# Stepwise changes to a minibinder for an HTH cro/C1-type protein

The target is an HTH cro/C1-type domain-containing protein from Actinomycetota.

Target sequence: MRWNMRMKAAEAGIWKSTELRRMLAEAGLDISAGKMSGLWTGTPTTIRLDDLDVICFVLGCTPADLLICEPEAVAARKPATKTTANARTASSGRRRTPGRSRSQPPA

Starting binder sequence: SSAFAERFARLLEETGDPDEAADRAAEQASREERRFTMRDMVEVMLERGFSREELVRRFAARMGVTDESQLALLRRRMDEILEEIRRRRQ

Co-folded model of the target and the binder:
């Protein structure tokens, strides 16, 4: 999944994260400058649906415009990659649960 | 083309700098009016002979794009915009 917010902002004539942050606040989504910078420069691992709804409203777009599916990448992953990736992220003694994100240390 | 695009084109001719021209054009525009969009800038810059590579580089800088996944989205969208512009000029 690719995060496309900066592109949709540019298409709406919004060129700076501070400008978008102000417009989001006016529409009822008040987030810190740091969180806004993370959304602007990076890719969120999670997003609240309420927040996504305000972002779509301000940018005049849909969730599909912001969340670009990558079906070829998904088809290529196959179940085997999940097992290998989980083993790498557990640095020592497994956190032993399928929710391996619990044991956050990178391998 | 719009009044905002014409303002950007004048400022681009005066400054020779698309980023300065865009900043000045945006300062002169009302917030309640149509904002000067990426597509508007691309149309004007293309008419001034900016290459696709120059467009991607300058928009990456203006948007603060710093990683490859975001740069890939910019390149893909730029190609779509350029194709749309080419079709309109037919």
């Amino acid at each position: 999944m690719r995060w496309n917010m900066r592109m949709k902002a540019a298409e709406a004539g919004i060129w700076k994260s501070t400008e978008l942050r102000r417009m989001l606040a006016e529409a009822g989504l008040d987030i810190s400058a740091g969180k806004m910078s993370g959304l602007w420069t990076g890719t969120p691992t999670t997003i609240r649906l309420d927040d996504l709804d305000v972002i779509c409203f301000v940018l005049g777009c849909t969730p599909a415009d912001l969340l670009i599916c990558e079906p070829e990448a998904v088809a290529a992953r196959k179940p085997a990659t999940k097992t290998t990736a989980n083993a790498r992220t557990a640095s020592s003694g497994r956190r032993r649960t399928p929710g391996r994100s619990r044991s956050q240390p990178p391998a | 083309s719009s009044a905002f695009a014409e303002r950007f084109a004048r400022l681009l001719e005066e400054t020779g700098d698309p980023d300065e021209a865009a900043d000045r054009a945006a300062e002169q525009a009302s917030r309640e009016e149509r904002r000067f969009t990426m597509r508007d800038m691309v149309e004007v810059m293309l008419e001034r002979g900016f290459s696709r590579e120059e467009l991607v580089r300058r928009f990456a800088a203006r948007m603060g794009v710093t990683d490859e996944s975001q740069l890939a989205l910019l390149r893909r969208r730029m190609d779509e915009i350029l194709e749309e512009i080419r079709r309109r000029r037919q």

Every structure and outcome here is a computed prediction, and nothing has been measured in a lab.

## Step 1: D67->K + R76->Y

The starting binder is our first template, meaning the best design so far. Its loop residue D67 has no stable target contact, while R76 in helix 5 grazes target I68.

The complex bearing both replacements is predicted to be looser than with the template. The variant cannot be placed reliably on the target, so contacts offer no explanation, and neither replacement can be blamed alone.

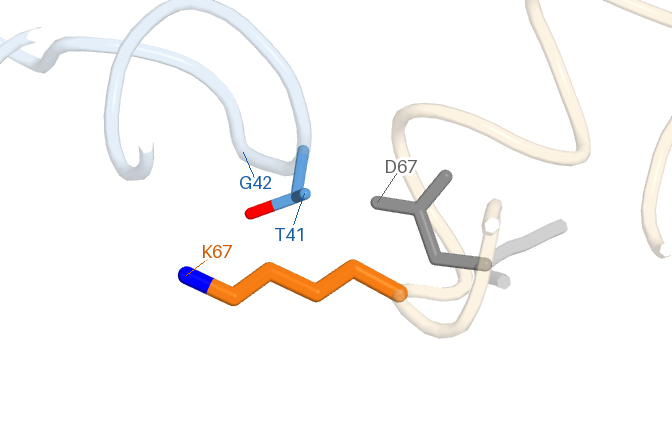
D67->K near target T41 and G42, with the old side chain gray, the new one orange and target residues blue. Only one of the repeated predictions is pictured each time, with dashes for its possible hydrogen bonds; the description keeps to bonds found in a majority of the models.

## Step 2: R76->I

Binder R76, which only brushes target I68, becomes a branched hydrophobic residue.

This variant is predicted to perform on par with the template, which stays. I76 makes no lasting contact, suggesting that arginine's charge and reach contribute little here.

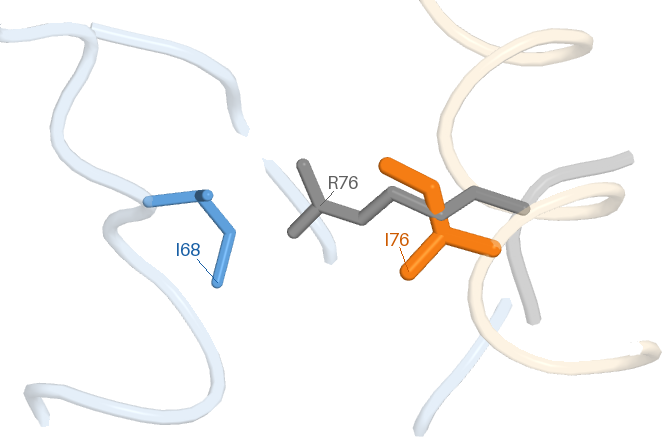
R76->I beside target I68.

## Step 3: M63->H

Binder M63, in helix 4, lies against target R6, M7, A10 and W15, and its backbone hydrogen-bonds to R6.

Predicted binding under M63->H is impaired. No dependable pose emerges, but a flexible, nonpolar methionine plausibly fits among these residues better than a rigid, polar ring.

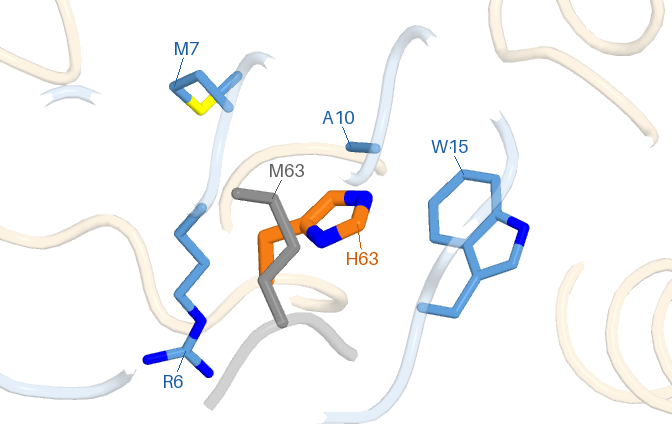
M63->H among target R6, M7, A10 and W15.

## Step 4: M63->R

The same methionine, nestled against target R6, M7, A10 and W15, now gives way to a long, charged side chain.

The modelled complex is likely looser than with the template, and its geometry is uncertain. Arginine is flexible, so flexibility alone seems insufficient. Together with histidine, it suggests that this patch prefers a nonpolar partner.

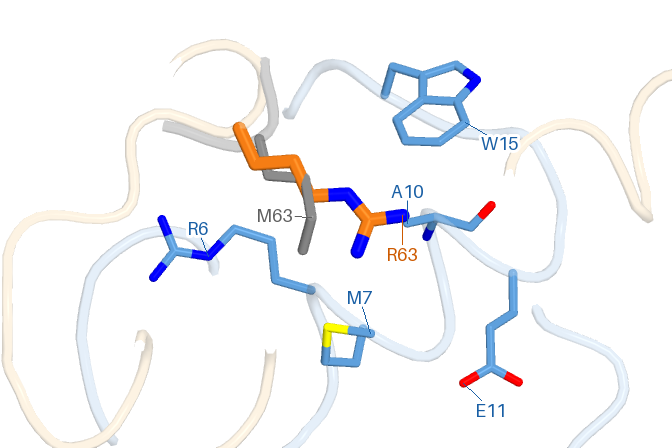
M63->R with target R6, M7, A10, E11 and W15, the variant laid onto the earlier design's pose.

## Step 5: R76->M

Binder R76, at the fringe of the interface by target I68, is exchanged for uncharged methionine.

The variant is expected to match the template and is not adopted. M76 finds no steady partner, while binder T37 loses contact with target E11 and binder V65 with target R6. Those contacts appear to be dispensable.

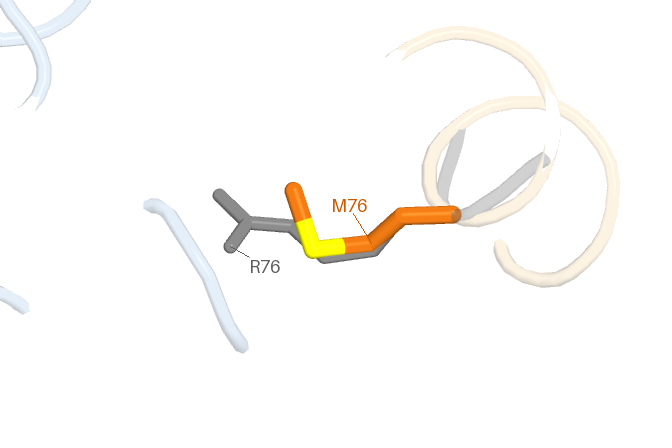
R76->M, with the old binder laid onto the new pose and no target residue near enough to draw.

## Step 6: R62->K + L73->M

Binder R62, in helix 4, rests on target W15. Binder L73, in helix 5, touches target R2 and N4.

Predicted binding is preserved, and the template stands. K62 still meets target W15, and M73 touches target N4 and I68. Binder D67 gains a salt bridge to target R2, but binder M63 loses target W15, and binder G64 and V65 lose target R6. Both replacements are conservative, and the gains and losses may cancel.

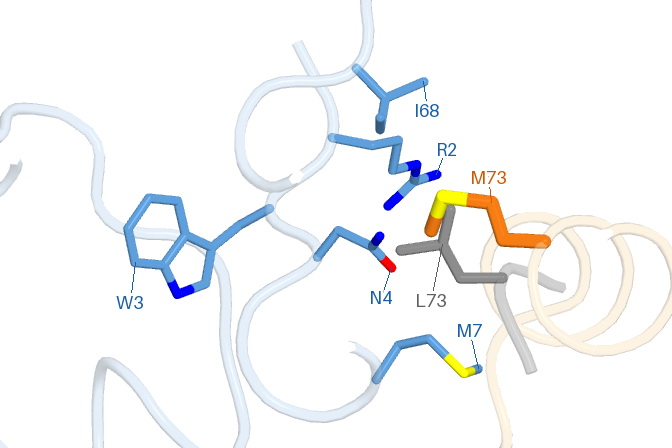
L73->M with target R2, W3, N4, M7 and I68.

## Step 7: R31->D + M41->R

Binder R31, in helix 2, has no consistent target contact, whereas M41 in helix 3 presses against target W15.

The resulting complex is predicted to be looser than with the template, and its arrangement is unresolved. Putting a charge into the nonpolar packing around the tryptophan could be costly, though the charge reversal at binder position 31 may also matter.

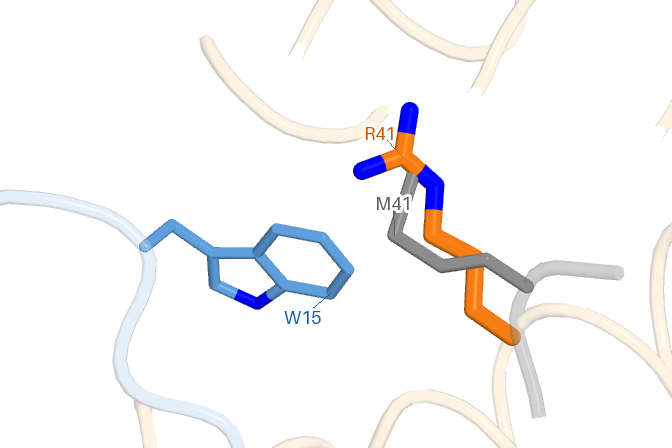
M41->R next to target W15.

## Step 8: R35->N + R62->V

Binder loop residue R35 touches target G13 and forms a salt bridge with target E19, close to the like charge of target R22. Binder R62 leans on target W15.

In the prediction, this variant performs worse than the template and has no trustworthy pose. Asparagine cannot form a salt bridge, and valine is short and a poor helix former. Either could account for the loss.

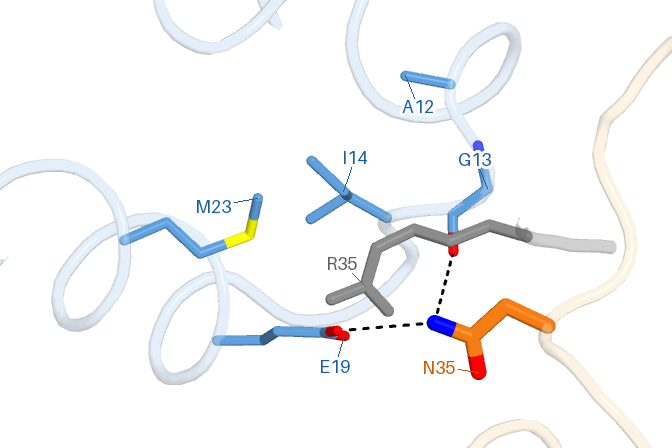
R35->N with target A12, G13, I14, E19 and M23.

## Step 9: R48->G + L74->F

Binder R48, in helix 3, has no regular partner on the target. Binder L74, in helix 5, contacts target M7.

Computed binding is roughly preserved, so the template remains. The variant's placement is uncertain, however, which makes this weak evidence that a ring fits beside target M7.

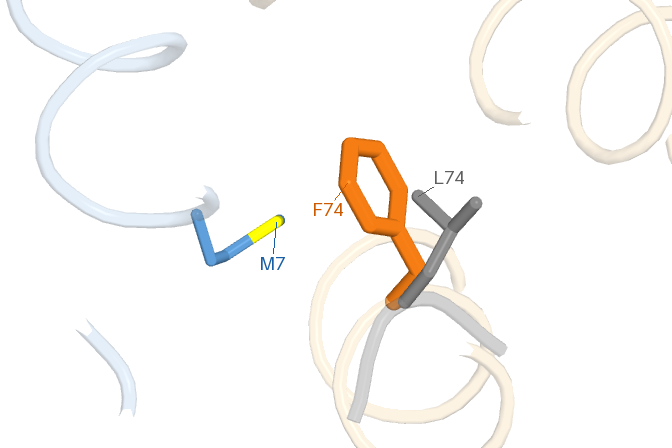
L74->F beside target M7.

## Step 10: L74->Y

Here binder L74, the leucine against target M7, is replaced alone.

The predicted complex is likely no different in strength from the template's, and the replacement is set aside. Again the pose is unreliable, so we learn only that neither aromatic residue shows an advantage over leucine.

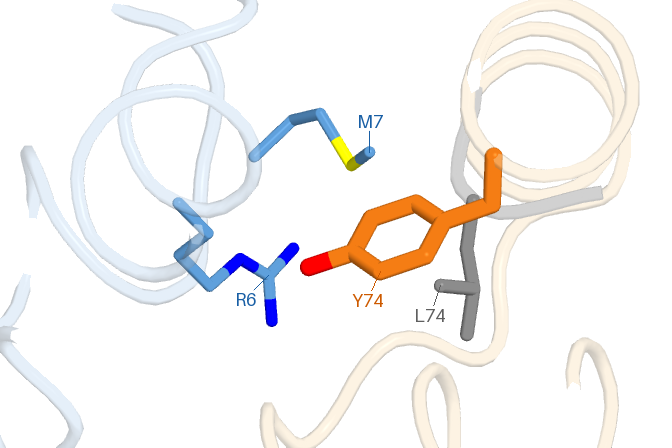
L74->Y near target R6 and M7.

## Step 11: R62->H

Binder R62 lies along target W15, and histidine substitutes a compact ring for its long, charged chain.

The variant is predicted to perform better and becomes the template. H62 keeps the contact with target W15. Binder S69 now packs against target R2 and binder L73 against target I68, while binder V65 leaves target R6. Histidine's ring may suit the flat indole of tryptophan better than an arginine or lysine chain does.

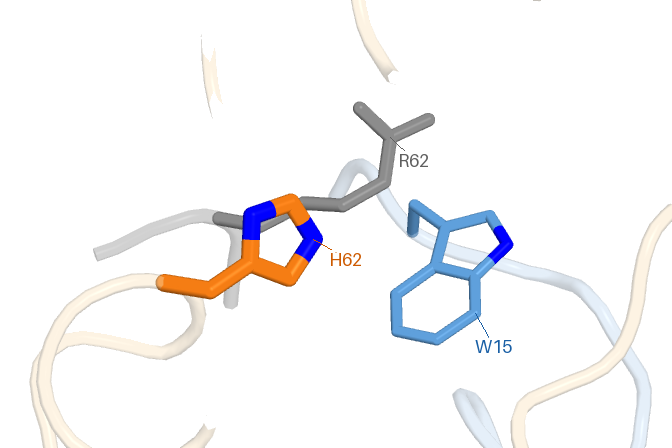
R62->H against target W15.

## Step 12: R35->D + A72->G

In this template, binder R35 touches target G13 and M23 and pairs with target E19. Binder A72, in helix 5, just reaches target R2.

Predicted binding is severely impaired, with no credible pose. Aspartate would face target E19 with a like charge, which fits the earlier loss in the variant carrying asparagine. Glycine may also weaken helix 5, and neither step isolates position 35.

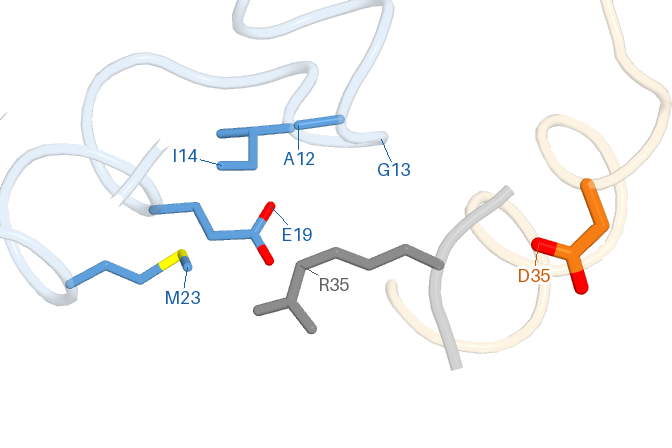
R35->D with target A12, G13, I14, E19 and M23, the variant laid onto the earlier design's pose.

## Step 13: F59->M

Binder F59, in helix 4, sets its aromatic ring against target W15.

The complex bearing F59->M is predicted to be tighter, making this the new template. M59 still touches target W15, although binder M38 loses target M7 and W15, and binder M41 also loses W15. A pliable side chain may accommodate the tryptophan better, but the contacts alone do not explain the gain.

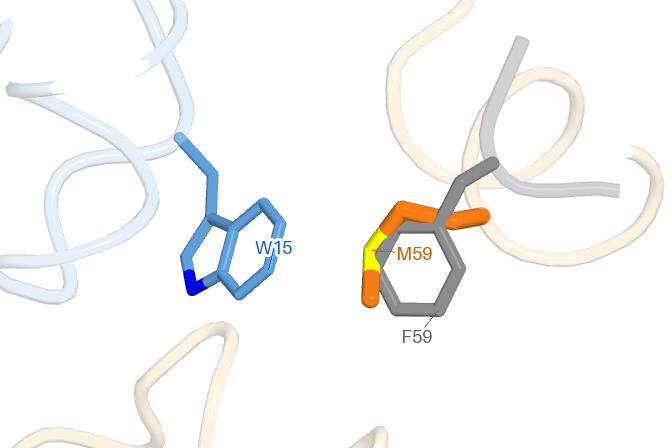
F59->M against target W15.

## Step 14: F36->L + L73->F

Binder loop residue F36 hydrogen-bonds through its backbone to target W15, and binder L73 sits against target R2 and N4.

This variant is expected to perform worse than the template. L36 keeps the backbone bond, while F73 retains only target R2. Binder M38 and M41 regain target W15, and binder D23 forms a salt bridge with target K16, so added contacts do not guarantee improvement. A bulky ring may fit poorly at position 73, but either replacement could be responsible.

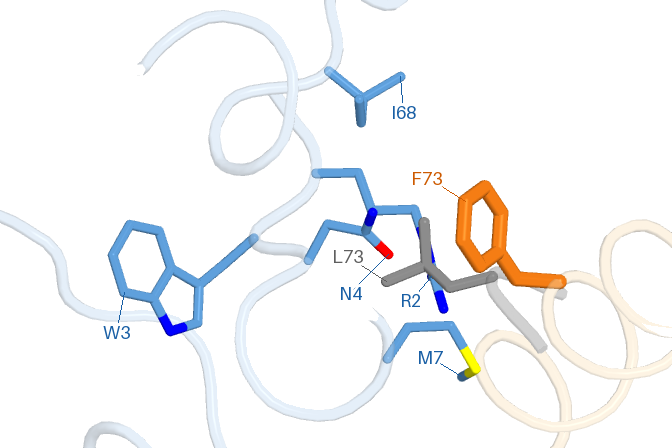
L73->F with target R2, W3, N4, M7 and I68.

## Step 15: S69->G + L73->P

Both positions lie in binder helix 5, where S69 hydrogen-bonds to target R2 and L73 contacts target R2 and N4.

Predicted binding is improved, and both replacements enter the template. G69 has no persistent contact, P73 touches only target R2, and binder R76 comes near that residue's like charge. These contacts do not account for the result. Glycine and proline both tend to disrupt helices, so the pair may reshape the start of helix 5.

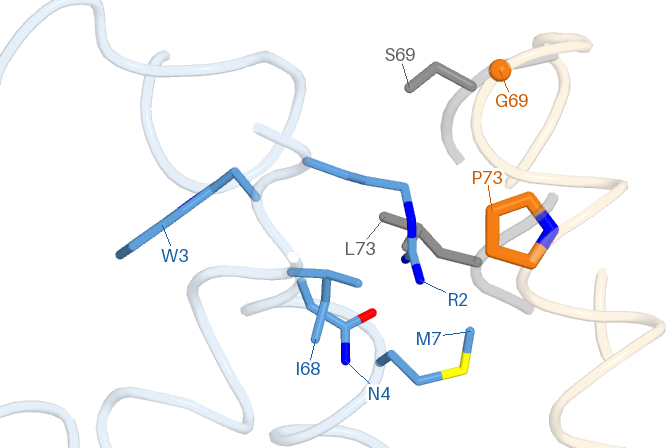
S69->G + L73->P with target R2, W3, N4, M7 and I68.

## Step 16: A26->V + E33->G

Neither binder A26, in helix 2, nor E33, in the following loop, steadily touches the target.

The modelled complex is likely tighter than with the template, and both replacements are kept. V26 reaches target W15, binder M41 returns to that ring, and G33 remains without a partner. The larger valine plausibly fills space around the tryptophan, though a contribution from glycine cannot be excluded.

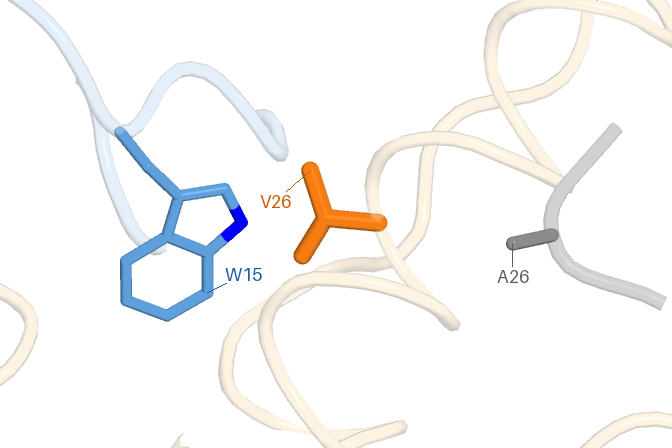
A26->V near target W15, with the old binder laid onto the new pose.

## The final design

The best design carries A26->V + E33->G + F59->M + R62->H + S69->G + L73->P. It is predicted to bind far better than the starting binder, and its interface is modelled with confidence.

Final sequence: SSAFAERFARLLEETGDPDEAADRAVEQASREGRRFTMRDMVEVMLERGFSREELVRRMAAHMGVTDEGQLAPLRRRMDEILEEIRRRRQ

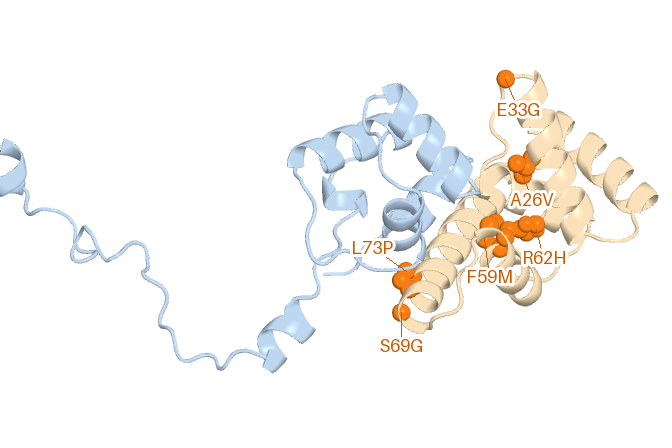
The whole final complex, with the target pale blue, the binder pale orange and side chains that differ from the start as orange spheres.

## What this target wants from a binder

The predictions favor surrounding target W15 with mostly nonpolar side chains, here binder V26, M41, M59 and M63, along with the ring of H62. Methionine at 59 and histidine at 62 are the only gains traced to single replacements. Binder M38 and M63 cover target M7 and A10, and binder L74 adds to the packing on M7.

Polar contacts border this core. The backbones of binder F36, M38 and G64 hydrogen-bond to target W15, A10 and R6, respectively. Binder R35 pairs with target E19, and binder R77, which no step varies, pairs with target E11.

Binder position 76 appears tolerant, and glycine at 69 with proline at 73 is favored as a pair. Aromatic residues at 74 bring no predicted benefit. The predictions argue against polar or charged side chains at 63. Less certainly, because each comes with a second replacement, they also disfavor a charge at 41, phenylalanine at 73, and removing or especially reversing the positive charge at 35.